Biochemist: The target is holo-[acyl-carrier-protein] synthase from Chlamydia felis: MQMAHIGTDIIEIARIRKAIETHNQRMLNKIFTKKEQEYCLRLTNPYPSFAARFAGKEAVAKALGTGIGKVIGWKDIEILTSPKQPKVHLPPRVYKELGISKVLLSISHSREYATAMAVALV

The starting binder is a nanobody, numbered sequentially along its chain: DVQLVESGGGLVQPGGSLRLSCAASESISNIVFLAWYRQGPGEQRELVAVITSDGLTHYADSVKGRFTISRDNAKNMVYLLMSNLRPEDTAVYYCNRIGRSPWGQGTQVTVSS

Modelled complex:
Amino acid sequence: MQMAHIGTDIIEIARIRKAIETHNQRMLNKIFTKKEQEYCLRLTNPYPSFAARFAGKEAVAKALGTGIGKVIGWKDIEILTSPKQPKVHLPPRVYKELGISKVLLSISHSREYATAMAVALV
Amino acid sequence: DVQLVESGGGLVQPGGSLRLSCAASESISNIVFLAWYRQGPGEQRELVAVITSDGLTHYADSVKGRFTISRDNAKNMVYLLMSNLRPEDTAVYYCNRIGRSPWGQGTQVTVSS
Repeated sequence: MQMAHIGTDIIEIARIRKAIETHNQRMLNKIFTKKEQEYCLRLTNPYPSFAARFAGKEAVAKALGTGIGKVIGWKDIEILTSPKQPKVHLPPRVYKELGISKVLLSISHSREYATAMAVALV
Repeated sequence: DVQLVESGGGLVQPGGSLRLSCAASESISNIVFLAWYRQGPGEQRELVAVITSDGLTHYADSVKGRFTISRDNAKNMVYLLMSNLRPEDTAVYYCNRIGRSPWGQGTQVTVSS
């Protein structure tokens, strides 16, 4: 029997842009892995992709039931691009400690908003 | 607000090199994304290269391997070193923060056979 936990998030892209402009590279390095930053830079406008990943990390943390904090930090949740759909990388300890077998993620954005939905399978 | 002024354009032969400069009116140390764009005749402005404050870079496929973006935060300068120039590189080149207006006047690069 497979239990599923769901997390969602939506965020204004402009809010992420303003936060990055205010807190500079220190914010990027706190929240996003180098691989995530490199991917977002490949785009003409990287802010929608940063916002989508921010929403994605929030959604994953909600699905795990932990939020972002002591158990799982921002960079413990790495969202990588693949041909089919985003892949979520988590430390092996998170799977073991929380009894999670798999995490699925979908992300999307419009001109103004980024949204994400995560499913954690027990 | 920071002002960015482009310079260093000119007429160059195919295969030649040119270094564009972008001078900022104030410190760029905390500006995360700085970029070079270009706009050819009758075309839309396109991203050429971007550099972060930590030195991560990305290049448009059309210029990858030939152009190098750099920044000197101490001098408040952004540079674009263009090598092996081709006629299709002819454009007005602009320096800007990503997603910001207004644009400067740009600097004309003309590659003439």

Where does it sit?

Structural biologist: On a mostly helical surface of the target, where I20, L28, L41, P46, Y47 and F50 offer hydrophobic contacts amid polar residues such as R17, E21, N24, Q25 and N29. Every structure and binding effect here is computed by a prediction model, not measured.

Biochemist: In CDR1, N30 hydrogen-bonds to target N24, and F33 packs against target L28, L41, P46, Y47 and F50. How does binding shift with N30G plus F33Q?

Structural biologist: Downward, in the prediction, and no reliable pose emerges. Losing either the hydrogen bond or the ring could be responsible.

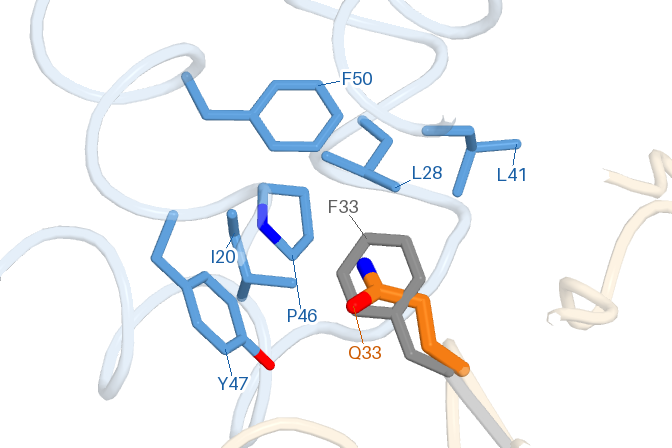
F33Q near target L28, L41 and Y47, overlaid on the earlier pose, with the old side chain gray, the new orange and target residues blue. The close-ups each come from a single predicted structure, whose polar contacts are dashed; the text counts only contacts that most of the models share.

Biochemist: R100 in CDR3 forms a salt bridge with target E21 but lies near the like-charged R17. Does R100Y damage binding?

Structural biologist: It does; predicted binding suffers, and the model cannot place the binder confidently. This design may depend on that salt bridge.

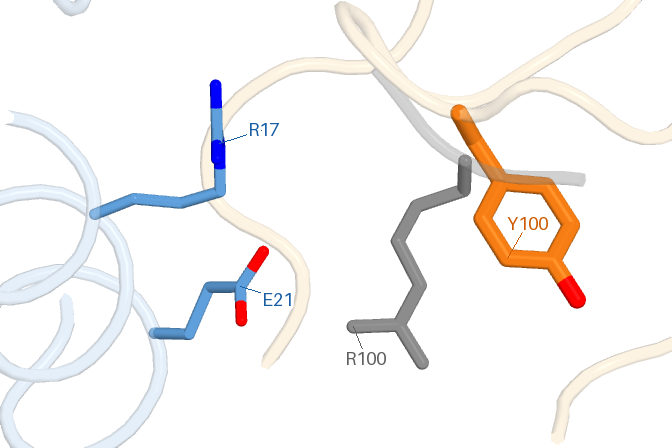
R100Y beside target R17 and E21.

Biochemist: T52 in CDR2 rests against target L41. Does T52N help or hurt?

Structural biologist: It is predicted to help, so it becomes the reference. N52 only grazes target Q25, Q37 and L41, while binder S53 now packs against Q25. An amide may suit these polar neighbors better.

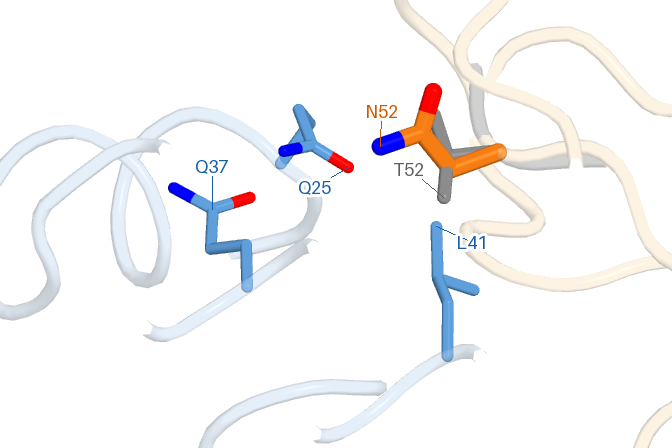
T52N among target Q25, Q37 and L41.

Biochemist: G99 in CDR3 has no steady contact. Which binds more tightly, the G99Q variant or the reference?

Structural biologist: The variant, by prediction, and it carries forward. Q99 reaches target T44, and binder Y37 hydrogen-bonds to that residue's backbone. Binder I98 adds a backbone hydrogen bond to target R17 and packing against N45. Glutamine probably fills unused space and steadies the loop.

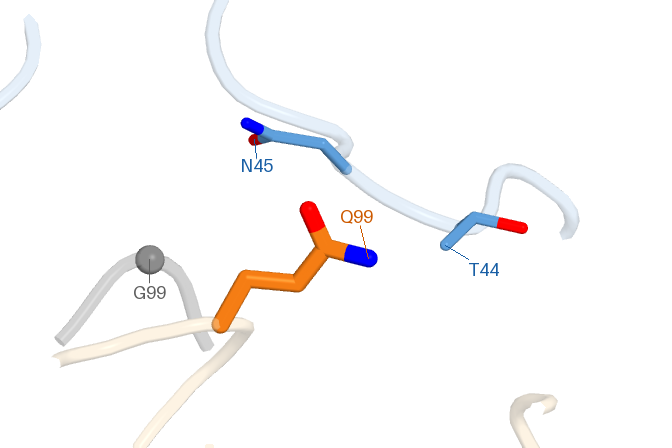
G99Q near target T44 and N45.

Biochemist: Is F33N alone, replacing the ring that lies against target L28, L41 and their neighbors, expected to increase affinity?

Structural biologist: No; a large decrease is expected, with no dependable pose. A small polar amide is presumably a poor cover for that hydrophobic patch.

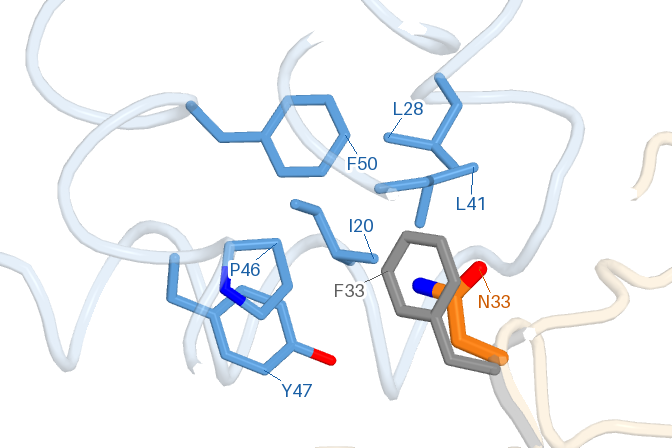
F33N facing target L28, L41, P46, Y47 and F50.

Biochemist: Binder S29 in CDR1 makes no lasting contact, and S53 packs against target Q25. What shift comes with S29A plus S53G?

Structural biologist: An upward one in modelled binding, giving a new reference. A29 still makes no steady contact, but the G53 backbone hydrogen-bonds to target Q25. Binder N52 trades a hydrogen bond to target Q25 for one to Q37, F33 trades target P46 for I20, and the bond from binder Y37 disappears. Glycine may let the loop approach more closely, though this pair cannot separate the swaps.

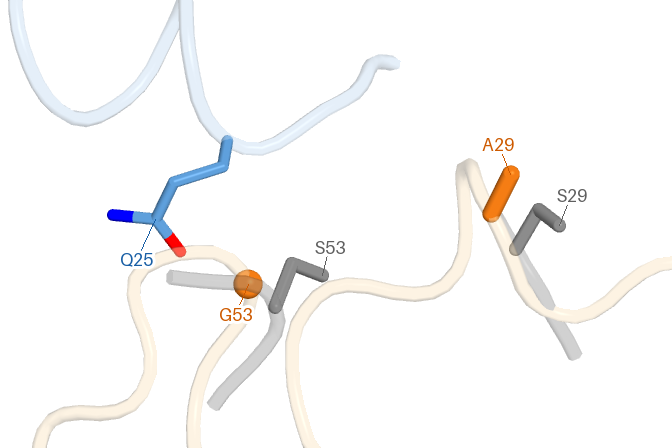
S53G and S29A, with target Q25.

Biochemist: R100 still pairs with target E21. In this reference, does R100Y damage binding?

Structural biologist: It doesn't; predicted binding improves, and tyrosine stays. Y100 merely brushes target R17, but binder Q99 gains a backbone hydrogen bond to R17, replacing that of I98, and packs against target N45. F33 returns from target I20 to P46. The intervening swaps may have made the salt bridge dispensable: the same swap can fare differently in different surroundings.

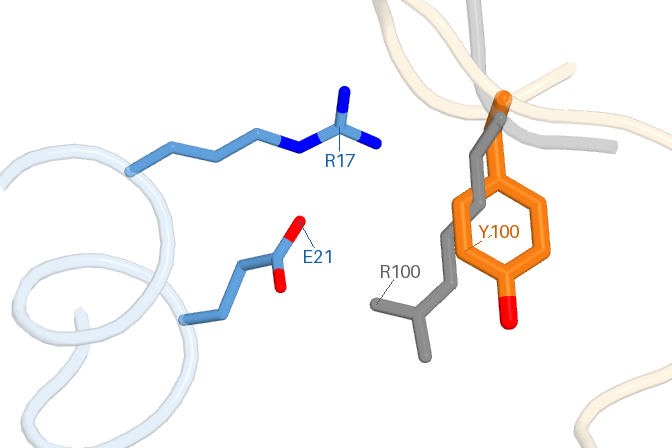
R100Y with target R17 and E21.

Biochemist: In CDR2, D54 touches target Q25 and hydrogen-bonds to N29, while L56 lies against target Q37, E38 and L41. Does D54R with L56W help or hurt?

Structural biologist: It hurts badly in the prediction, leaving no trustworthy pose. The added bulk or the reversed charge could be the cause.

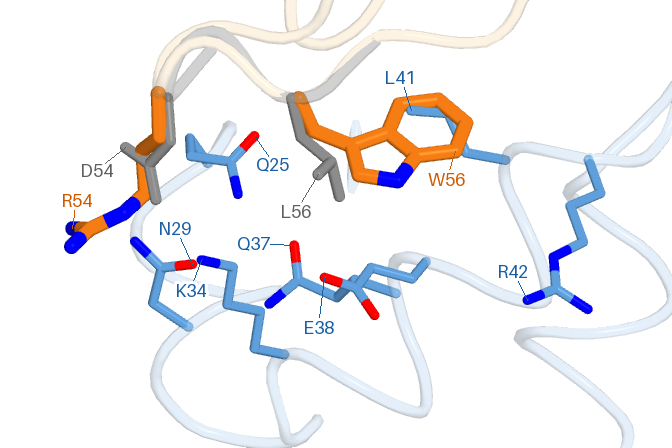
L56W and D54R overlaid on the earlier pose, near target Q25, N29, Q37, E38 and L41.

Biochemist: F33I puts a branched hydrocarbon on the patch the ring covers. Which binds more tightly, variant or reference?

Structural biologist: The reference, by a wide predicted margin. I33 keeps only target L41, and extra packing by binder V32 and N52 does not compensate. Hydrophobicity seems insufficient without the ring's breadth.

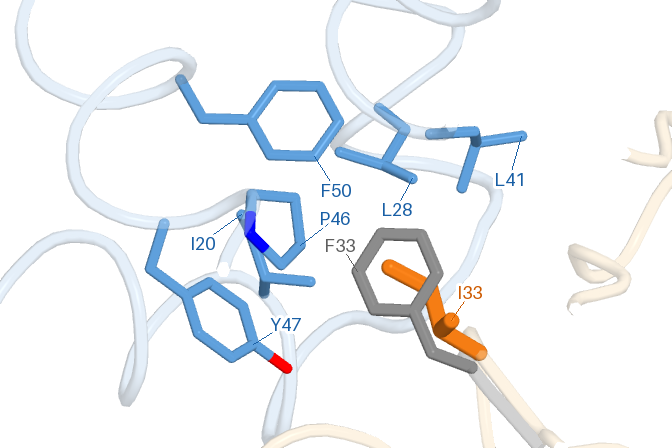
F33I near target L28, L41, P46, Y47 and F50.

Biochemist: V32 in CDR1 sits against target I20, N24 and Q25. Should V32I raise affinity?

Structural biologist: No; a decrease is expected. I32 keeps those partners and adds target L28, while binder Q99 gains a hydrogen bond to the target's T44 backbone. The contacts don't explain the loss.

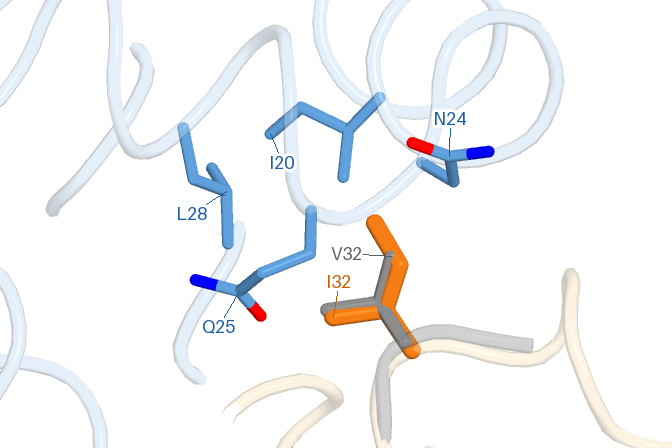
V32I among target I20, N24, Q25 and L28.

Biochemist: N52 skims target Q25, Q37 and L41; Q99 bonds to target R17 and packs against N45 and Y47. How does binding shift on reverting both, with N52T and Q99G?

Structural biologist: Downward, as computed. T52 rests on target L41, G99 hardly reaches R17, and binder V32 loses Q25. That agrees with the earlier gains, without apportioning the loss.

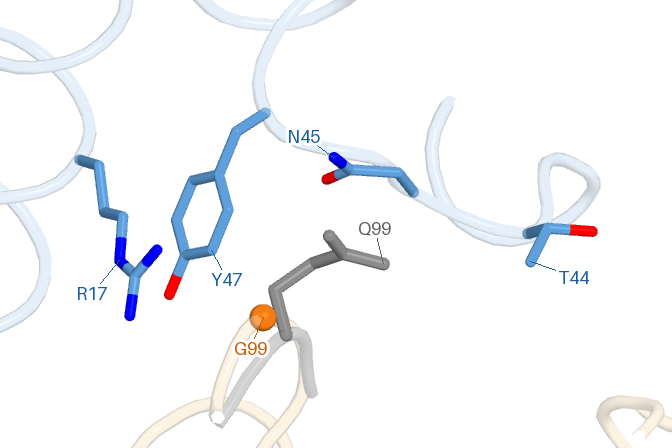
Q99G near target R17, T44, N45 and Y47.

Biochemist: Take N52, with its light contacts, and D54, bonded to target N29. Does N52L plus D54G damage binding?

Structural biologist: It does; predicted binding suffers greatly. L52 packs against target L28 and L41, and the G54 backbone bonds to Q25, but the N29 bond is gone. Binder F33 loses target L28, and L56 trades L41 for K34. Leucine may displace its neighbors, or the aspartate may be missed.

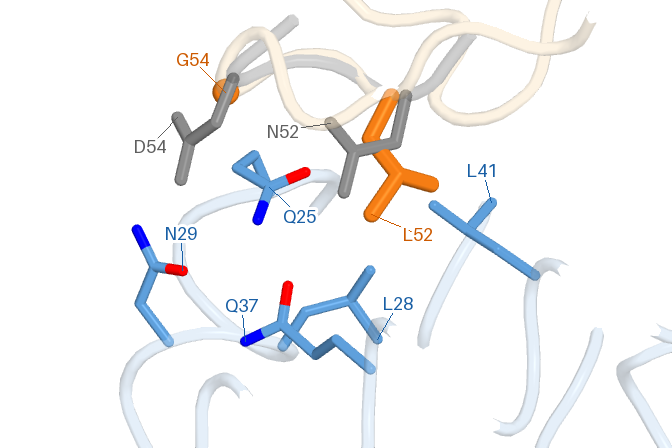
N52L and D54G among target Q25, L28, N29, Q37 and L41.

Biochemist: Y100 has only a glancing contact with target R17. Does Y100P help or hurt?

Structural biologist: It is predicted to hurt severely. P100 packs against R17, but binder Q99 loses its backbone bond there and its contact with target Y47. Proline's constrained backbone probably distorts the loop.

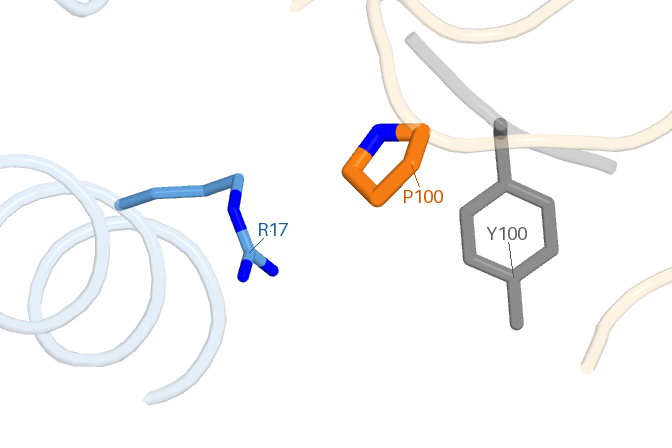
Y100P beside target R17.

Biochemist: D54 meets target Q25 and N29, and I98 in CDR3 touches target P46. Which binds more tightly, the variant with D54E and I98V or the reference?

Structural biologist: The reference is predicted to. Both new residues keep their partners; binder V32 loses target Q25, and Q99 gains a bond to the T44 backbone. These small changes offer no clear explanation.

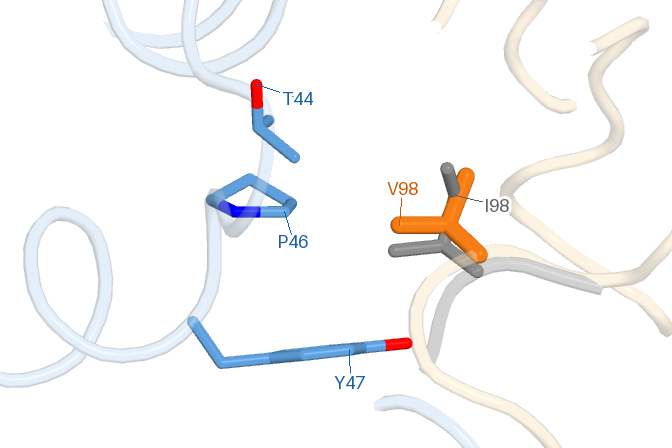
I98V near target T44, P46 and Y47.

Biochemist: The G53 backbone hydrogen-bonds to target Q25. Is G53S expected to increase affinity?

Structural biologist: No; a decrease is expected. Serine packs against Q25 but loses the hydrogen bond. This isolates position 53, suggesting that glycine contributed to the earlier paired gain.

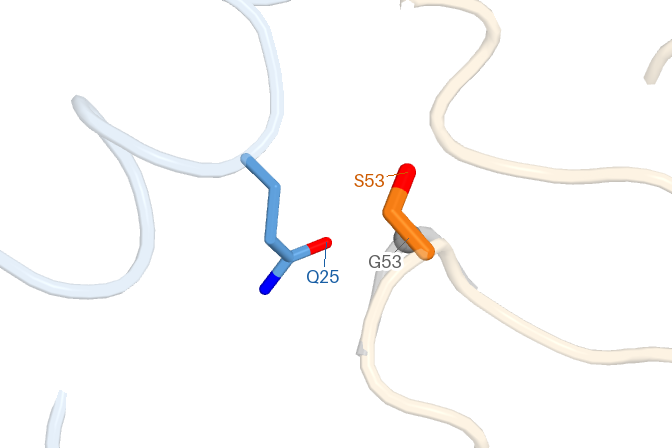
G53S beside target Q25.

Biochemist: F33 spans the target's patch from L28 to F50. How does binding shift with F33V?

Structural biologist: Sharply downward in the prediction, with no settled pose. Valine is probably too short to bridge the patch.

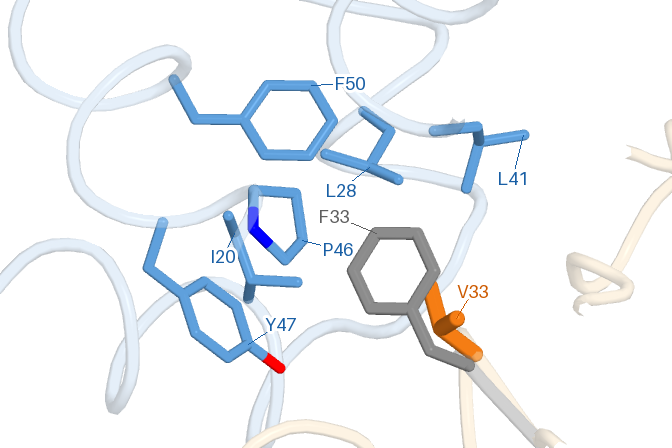
F33V facing target L28, L41, P46, Y47 and F50.

Biochemist: F33Y adds a hydroxyl to the ring on that same patch. Does it damage binding?

Structural biologist: It does; modelled binding suffers, though less than with asparagine, isoleucine or valine. Y33 keeps target L41, P46, Y47 and F50 but loses L28, and binder V32 loses I20 and Q25. The hydroxyl may nudge CDR1 out of place.

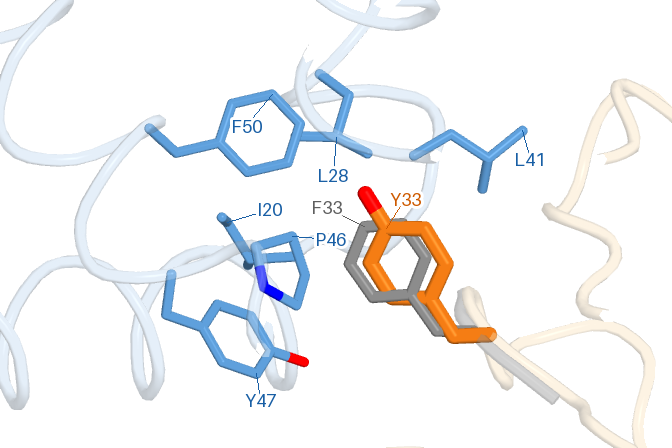
F33Y among target I20, L28, L41, P46, Y47 and F50.

Biochemist: Which design comes out best overall?

Structural biologist: The one carrying S29A, T52N, S53G, G99Q and R100Y, with a confidently modelled interface and far better predicted binding than the start: DVQLVESGGGLVQPGGSLRLSCAASESIANIVFLAWYRQGPGEQRELVAVINGDGLTHYADSVKGRFTISRDNAKNMVYLLMSNLRPEDTAVYYCNRIQYSPWGQGTQVTVSS

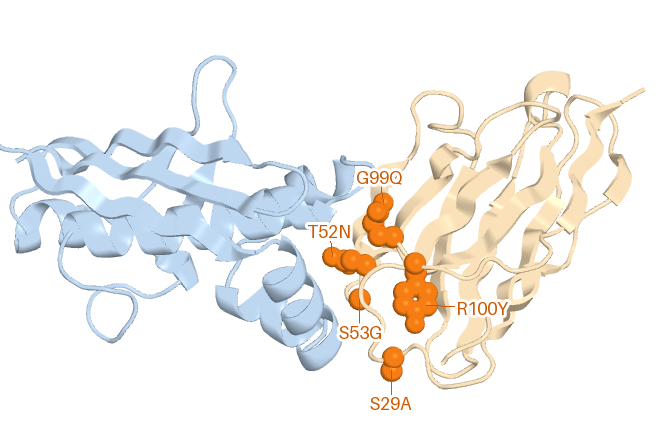
The final complex, with the target pale blue, the binder pale orange and the changed side chains as orange spheres.

Biochemist: So what does this target want from a binder?

Structural biologist: The predictions favor phenylalanine at binder position 33, spanning target L28, L41, P46, Y47 and F50, with valine beside it at 32. Binder V50, L56 and H58 also cover target L41, and I98 covers P46. Around this core they favor polar contacts: binder N30 to target N24, the G53 backbone to Q25, D54 to N29, and the Q99 backbone to R17, although N30 and D54 were only changed in pairs. Asparagine beats threonine at 52, and tyrosine beats arginine at 100 only after the other retained swaps.

They disfavor smaller or more polar residues at 33, serine at 53, proline at 100, and enlarging 54 and 56 together. Extra contacts alone are no guarantee, as isoleucine at 32 shows.